The target is a DUF1858 domain-containing protein from Thermotogae.

Target sequence: MIEKITGQMALKQIIEMHSDLGEALSKMGFDTCCSKMSTLEDACKDKGKNLQLVLEKLNQIVDQLNLIESIEEKFKEKI

Starting antibody Fv, numbered sequentially along each chain: VH: QVQLVQSGAEVKKPGASVKVSCKAFGYNFTIGVIHWVRQAPGQGLEWVGWIITYYGLTNYAQKFQGRVTMTRDTSISTAYMELSRLRSDDTAVYYCARANIPMDEMGIWGQGTMVTVSS VL: DIQMTQSPSSVSASVGDRVTIACRASESISNSLNWYQQRPGKAPQLLIYAASNLESGVPSRFSGSGSGTDFTLTINSLQPEDFATYYCQQDKKLPFTFGGGTKLEIK

This is the structural model for those sequences.
Amino acid sequence: MIEKITGQMALKQIIEMHSDLGEALSKMGFDTCCSKMSTLEDACKDKGKNLQLVLEKLNQIVDQLNLIESIEEKFKEKI
Amino acid sequence: QVQLVQSGAEVKKPGASVKVSCKAFGYNFTIGVIHWVRQAPGQGLEWVGWIITYYGLTNYAQKFQGRVTMTRDTSISTAYMELSRLRSDDTAVYYCARANIPMDEMGIWGQGTMVTVSS
Amino acid sequence: DIQMTQSPSSVSASVGDRVTIACRASESISNSLNWYQQRPGKAPQLLIYAASNLESGVPSRFSGSGSGTDFTLTINSLQPEDFATYYCQQDKKLPFTFGGGTKLEIK
């Protein structure tokens, strides 16, 4: 289960949680190349992005990934 | 409205391959499970396998292992089942069905695709 | 693989009758049993999931019961549109397996 993302998490932490989160950050225009300790909140401020909108998009991905994991675990139980 | 629309009927010779498509409407196809089930004329239902659409992860019934490939293209919300080295006893209607995630039952079915394998 | 055995293979009944169809699993499947209706020339449709839960839109004259290995589908007050073949199916273990079907004919 992937934790809910908060504005206080570092970009590096979020990228390491799942590759799809790193891809989403890159598509939103965040710097994912040089792993910084900047928080998501600070990165949003620097890029002029709405933190709450970014959090909603990232946590929608978290919810989808957690649902997929539960589906996979159910199928493993049935083997 | 949630629905699955399958490709049209196919007539094939023994030894050929067939690829059946299943296009999804009205739900987030990327988060889902598609089952494939077949029915020979006058016979019951037989599970062929499933695909988890997000990663393309599959599981096939053992009798089809090595001859069936299930894939998807999430950009067009479409699942595929390809069956190779066809024989006459592969003649059947092939259905795709959507699981009622997070559960497993097949709540939404396509209309079926008749595949006829004859000399 | 889990074998699913349905009985009877066919039944003939009148409108208004109560019909019961049995399904037996070769090993315990808890409540992991689904029922499907297939009208002639049509795709199957889910009626009952998890042994006893009606799928949305299914008339209340349909009911399911049982757990473990023995399951029943009951149709109270049979209607003309209930002419179909009924299949049980286990979703406890892969590969998923179906019963052989019960053809219901309306007199």

All structures and binding effects here are computed predictions, not laboratory measurements.

## Round 1: light L94E

Q: Does light L94E make the binder–target association less stable?

A: Yes, the predicted association is far less stable. Light L94 rests against target F75 and K78 and shares a backbone hydrogen bond with that lysine. With glutamate, no reliable complex emerges. This spot probably needs nonpolar packing, despite the positive charge nearby. The starting design remains the parent, the best so far, on which new swaps are made.

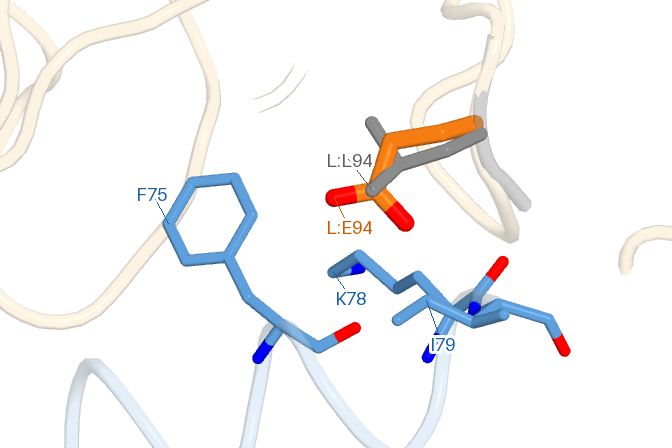
Light L94E overlaid on the parent's pose, with the old side chain gray, the new one orange, and target F75, K78 and I79 blue. These views use one predicted model apiece and draw its polar contacts as dashes; the discussion ignores those that don't recur across predictions.

## Round 2: heavy M103G

Q: Before I order heavy M103G, does it hurt binding?

A: No, it is predicted to be essentially neutral. Methionine and glycine both only graze target K74 from CDR-H3, so the long side chain seems to contribute little. The swap is not kept.

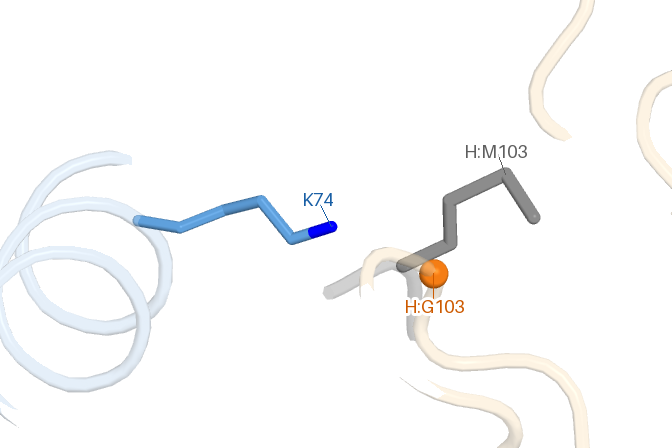
Heavy M103G beside target K74.

## Round 3: heavy I31D, V33S and Y54V

Q: Would a variant with heavy I31D, V33S and Y54V lose grip on the target?

A: Yes, its modelled grip loosens sharply. In the parent, heavy I31 lies against target Q64, L67 and I68, and heavy V33 against target F75. Heavy Y54 meets target L65 and I68 and hydrogen-bonds to target D20. The variant cannot be placed with confidence. Smaller or more polar side chains likely cover this greasy helical surface poorly, but no single swap can be blamed.

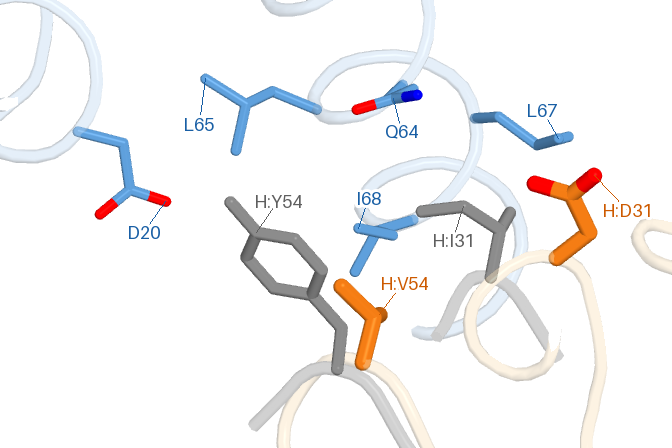
Heavy Y54V and I31D overlaid on the parent's pose, with target D20, Q64, L65, L67 and I68.

## Round 4: light D91W

Q: In short, what is the expected effect of light D91W?

A: It is expected to diminish binding greatly. Light D91, in CDR-L3, hydrogen-bonds to the backbone of target K78. Tryptophan cannot accept that bond as aspartate does and may be too bulky, which could explain why no convincing pose appears.

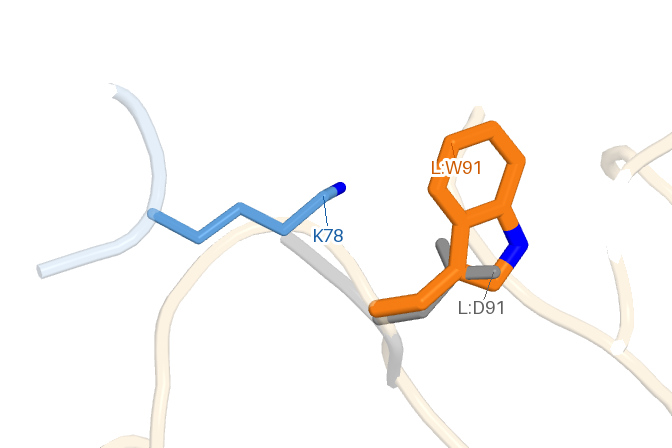
Light D91W overlaid on the parent's pose near target K78.

## Round 5: heavy Y54F

Q: Does heavy Y54F destabilize the complex?

A: Yes, computed stability falls, and the pose becomes uncertain. Phenylalanine keeps the CDR-H2 ring that meets target L65 and I68 but lacks the hydroxyl that bonds to target D20. That hydroxyl appears useful, at least in this parent.

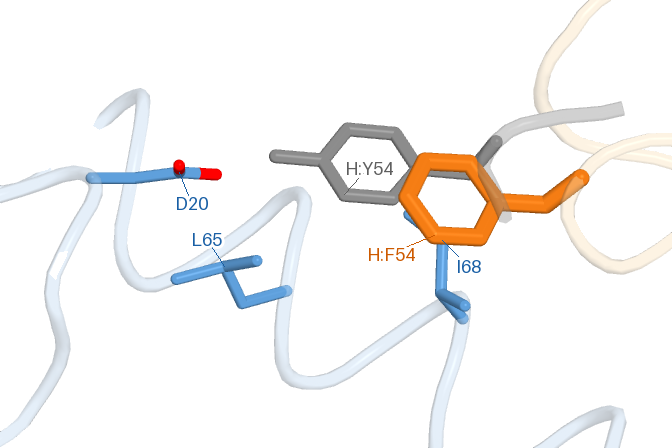
Heavy Y54F with target D20, L65 and I68.

## Round 6: heavy I52N and L57T, light S32E

Q: Before heavy I52N, heavy L57T and light S32E go on the order sheet, do they hurt binding?

A: No, together they are predicted to help. Light E32 forms a salt bridge from CDR-L1 to target K78, where serine has no lasting contact. Heavy position 52 shifts from target I71 and E72 to F75, while heavy position 57 leaves target E72 and just brushes F75.

Elsewhere, heavy W50 picks up target K78 and heavy P102 reaches target L67. Heavy Y54 lets go of target D20 and L65, and heavy D104 stops packing against target K78. The new charge pair plausibly contributes, though it is not tested alone. This variant becomes the parent.

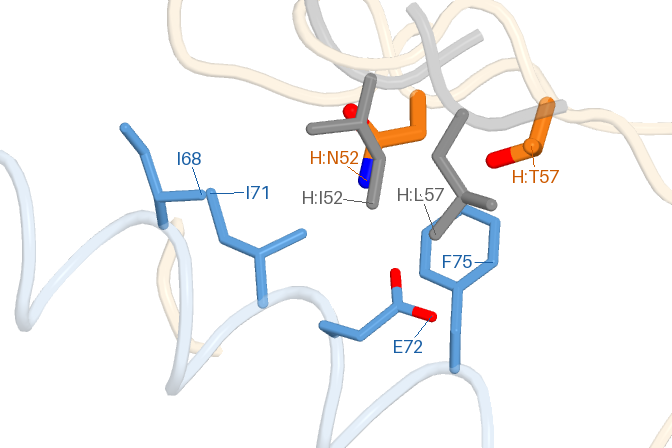
Heavy I52N and L57T with target I68, I71, E72 and F75.

## Round 7: heavy M103G

Q: Would this parent lose grip if given heavy M103G?

A: No, its predicted grip tightens. Methionine has no steady partner here, and glycine only skims target K74. However, heavy D104 gains a salt bridge to target K74 and heavy T57 settles against target F75, while the contacts just gained by heavy W50 and P102 disappear. Glycine may let the loop rearrange in a way that pays off here but not in round 2. The swap is kept.

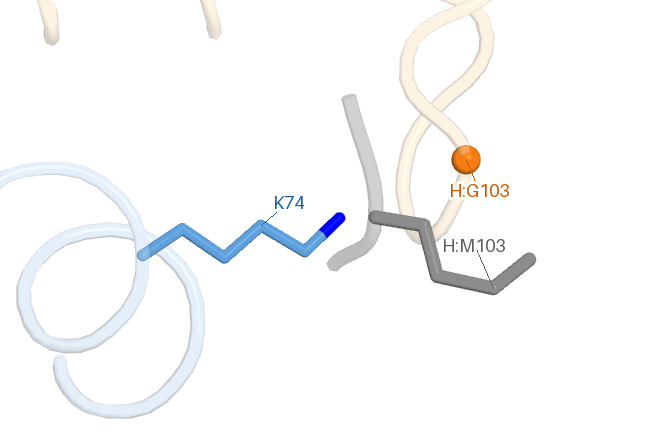
Heavy M103G near target K74.

## Round 8: heavy N52S and Y54L, light L94I

Q: Briefly, how should heavy N52S, heavy Y54L and light L94I affect binding?

A: They are expected to diminish it severely. In the current parent, heavy N52 touches target I71 and F75 and hydrogen-bonds to target E72. Heavy Y54 covers target I68, and light L94 lies along target K78. The variant has no dependable pose, suggesting that reach and shape matter at one or more of these sites.

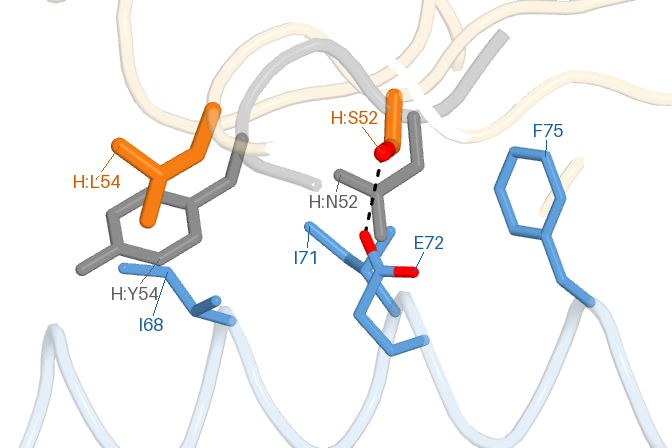
Heavy N52S and Y54L with target I68, I71, E72 and F75.

## Round 9: heavy G32L, Y54V and N100T

Q: Do heavy G32L, Y54V and N100T make the association less stable?

A: Yes, the modelled association is much less stable, with no clear binding arrangement. Heavy G32 only grazes target I71 and heavy N100 has no steady target partner, so replacing them might disturb loop shape. Valine also removes the ring that covers target I68. These effects cannot be separated.

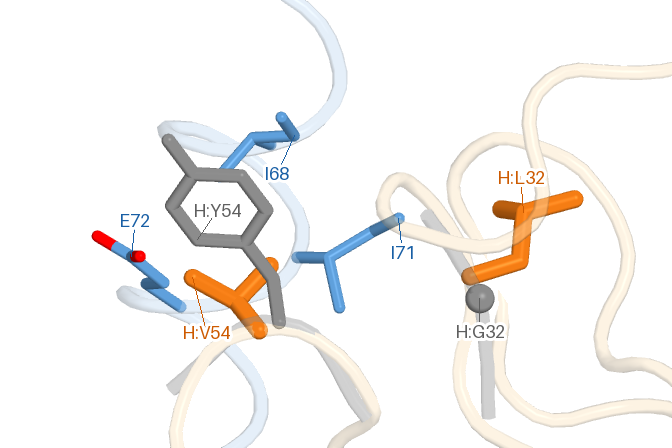
Heavy Y54V and G32L with target I68, I71 and E72.

## Round 10: heavy D104Y

Q: If I order heavy D104Y, does binding suffer?

A: No, predicted binding is about the same. Aspartate's salt bridge to target K74 gives way to a hydrogen bond with that residue's backbone and packing against target K74, F75 and K78. Heavy W50 regains target K78, but heavy N52 loses target F75, and heavy T57 loses packing with target E72 and F75. Gains and losses seem to cancel, and the parent keeps aspartate.

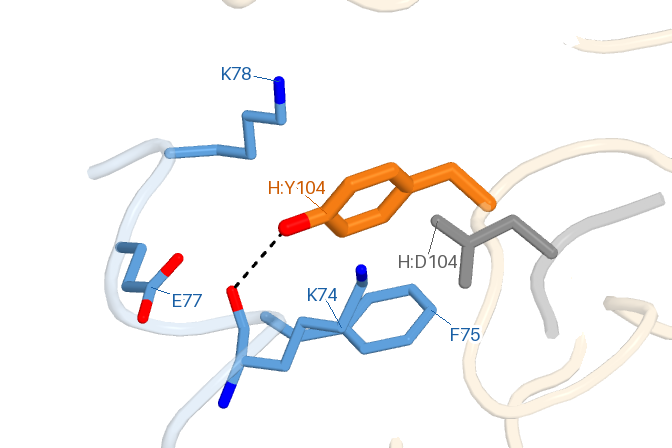
Heavy D104Y with target K74, F75, E77 and K78.

## Round 11: heavy Y54V and P102E, light L94D

Q: With heavy Y54V, heavy P102E and light L94D, would the binder lose grip?

A: Yes, its computed grip loosens greatly, and no trustworthy pose remains. The swaps remove the tyrosine on target I68, the leucine on target K78, and a proline whose backbone bonds to target K74. Adding acids near lysines apparently cannot make up for lost packing or loop rigidity, though each swap's share is unknown.

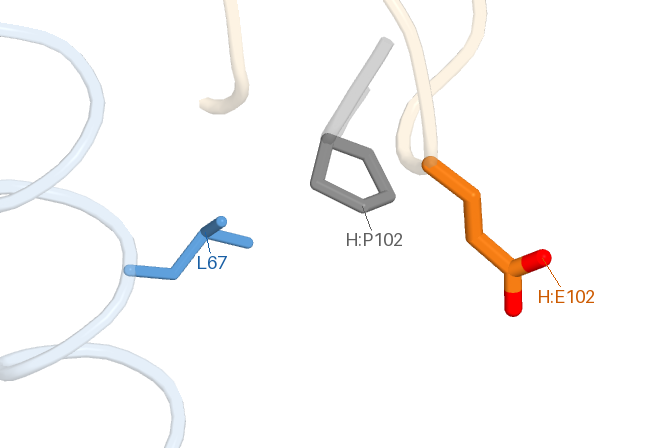
Heavy P102E overlaid on the parent's pose near target L67.

## Round 12: heavy N52F

Q: For my report, what is the expected effect of heavy N52F?

A: It is expected to diminish binding. Phenylalanine spreads across target I68, I71, E72 and F75 but gives up asparagine's hydrogen bond to E72. Heavy T57 also loses its bond to target E72, and heavy Y55 comes away from target E69. The large ring may displace its CDR-H2 neighbors.

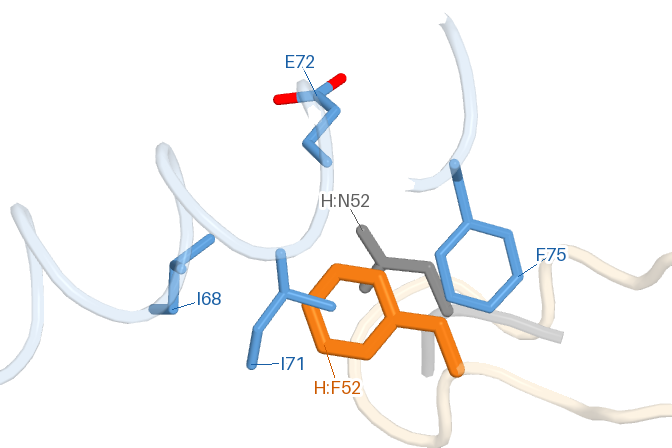
Heavy N52F with target I68, I71, E72 and F75.

## Round 13: heavy V33Y

Q: Is the complex less stable with heavy V33Y?

A: Yes, it is predicted to be far less stable. Valine in CDR-H1 sits against target F75. With tyrosine the binder docks differently, and the new residue meets target L53 and K57 and hydrogen-bonds to target E56. The original site probably lacks room for the ring.

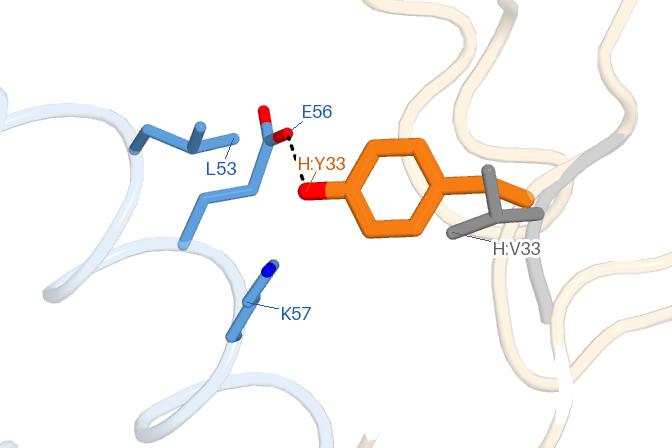
Heavy V33Y with target L53, E56 and K57, the parent overlaid on the variant's pose.

## Round 14: heavy V33L and N59V, light D91E

Q: Before I order heavy V33L, heavy N59V and light D91E together, do they hurt binding?

A: Yes, predicted binding suffers badly. Heavy L33 reaches target I71 as well as F75. Heavy V59 leans on target F75, which asparagine only brushes, and light E91 turns a faint touch on target K78 into a bond to its backbone. Heavy D104 loses its salt bridge to target K74, but the contacts do not explain so large a drop.

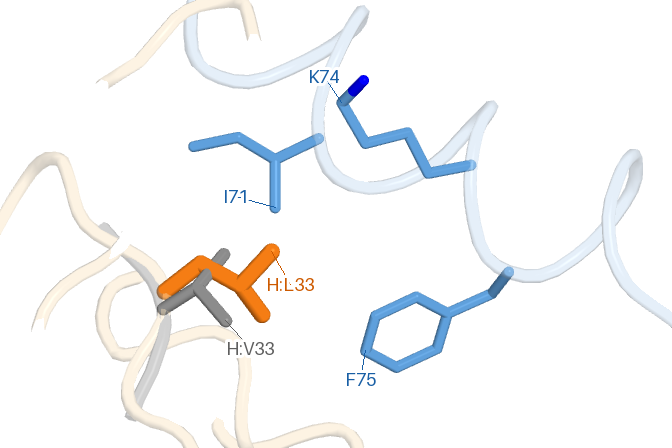
Heavy V33L with target I71, K74 and F75.

## Round 15: heavy Y55N, T58F and G103Q

Q: Would heavy Y55N, T58F and G103Q loosen the binder's grip?

A: No, its modelled grip tightens. Heavy Y55 lies across target I68, E69 and E72 and hydrogen-bonds to E69, whereas the smaller asparagine bonds to target E72. Before and after, heavy positions 58 and 103 only skim target F75 and K74, respectively.

Heavy V33, W50 and P102 gain packing against target I71, K78 and L67, in that order, while heavy N52 and T57 give up their bonds to target E72. The binder may sit more snugly along the helix, but the credit belongs to the set. All three swaps are kept.

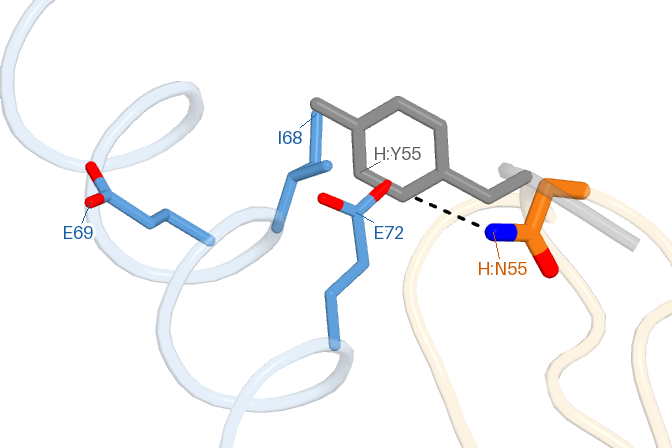
Heavy Y55N with target I68, E69 and E72.

## Round 16: heavy G32I, light E32Q and F96W

Q: What effect should I expect from heavy G32I, light E32Q and light F96W?

A: They are expected to diminish binding greatly, leaving no reliable pose. Glutamine removes a like charge near target E77 but also the salt bridge to target K78. Tryptophan enlarges the light-chain ring against that lysine, and isoleucine adds bulk where heavy G32 skims target I71. Lost attraction, crowding or both could be responsible.

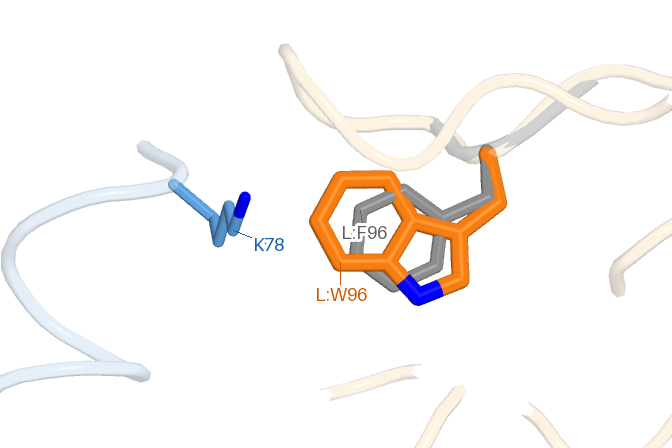
Light F96W overlaid on the parent's pose near target K78.

## Round 17: heavy G32M and V33F, light F96Q

Q: Do heavy G32M, heavy V33F and light F96Q destabilize the association?

A: Yes, computed stability drops steeply, and the binder's placement is uncertain. The heavy swaps add bulk where glycine grazes target I71 and valine fits against target I71 and F75. The light swap takes a ring away from target K78. Crowding would agree with round 13, though it is not isolated here. The parent stands.

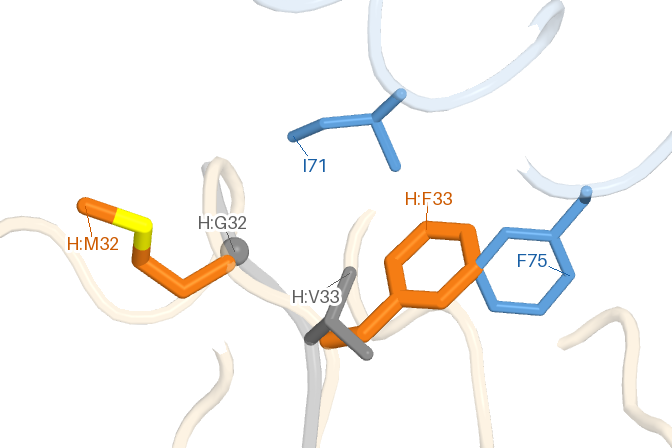
Heavy V33F and G32M overlaid on the parent's pose, with target I71 and F75.

## What the predictions favor

The best design comes from round 15. Relative to the start, it carries heavy I52N, Y55N, L57T, T58F and M103Q, plus light S32E. Its predicted binding is far better than the start's, and its interface is modelled with moderate confidence.

Final sequence: VH: QVQLVQSGAEVKKPGASVKVSCKAFGYNFTIGVIHWVRQAPGQGLEWVGWINTYNGTFNYAQKFQGRVTMTRDTSISTAYMELSRLRSDDTAVYYCARANIPQDEMGIWGQGTMVTVSS VL: DIQMTQSPSSVSASVGDRVTIACRASESISNELNWYQQRPGKAPQLLIYAASNLESGVPSRFSGSGSGTDFTLTINSLQPEDFATYYCQQDKKLPFTFGGGTKLEIK

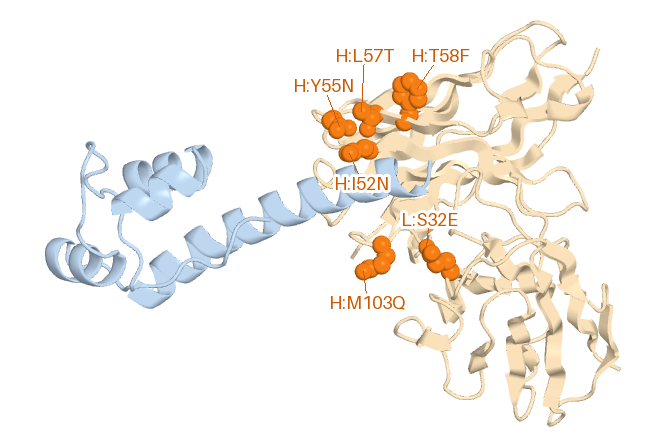
The final complex, with the target pale blue, the binder pale orange and side chains that differ from the start as orange spheres.

The predictions favor nonpolar cover for the helical face formed by target L67, I68, I71 and F75, supplied by heavy I31, V33, W50, Y54, I101 and P102. Heavy position 33 does best as a compact valine, and heavy position 54 as tyrosine. Small polar residues suit the neighboring sites, with heavy N52 against target I71 and F75 and heavy N55 bonded to target E72.

Around target K78, they favor both packing and charge. Light L94 and F96 and heavy W50 flank it, light D91 bonds to its backbone, and light E32 and heavy D104 offer salt bridges, although tyrosine is tolerated at heavy position 104.

They disfavor rings at heavy positions 33 and 52, tryptophan at light position 91 and acids at light position 94. Replacing heavy G32 or light F96 also looks risky, though that evidence comes only from combined swaps.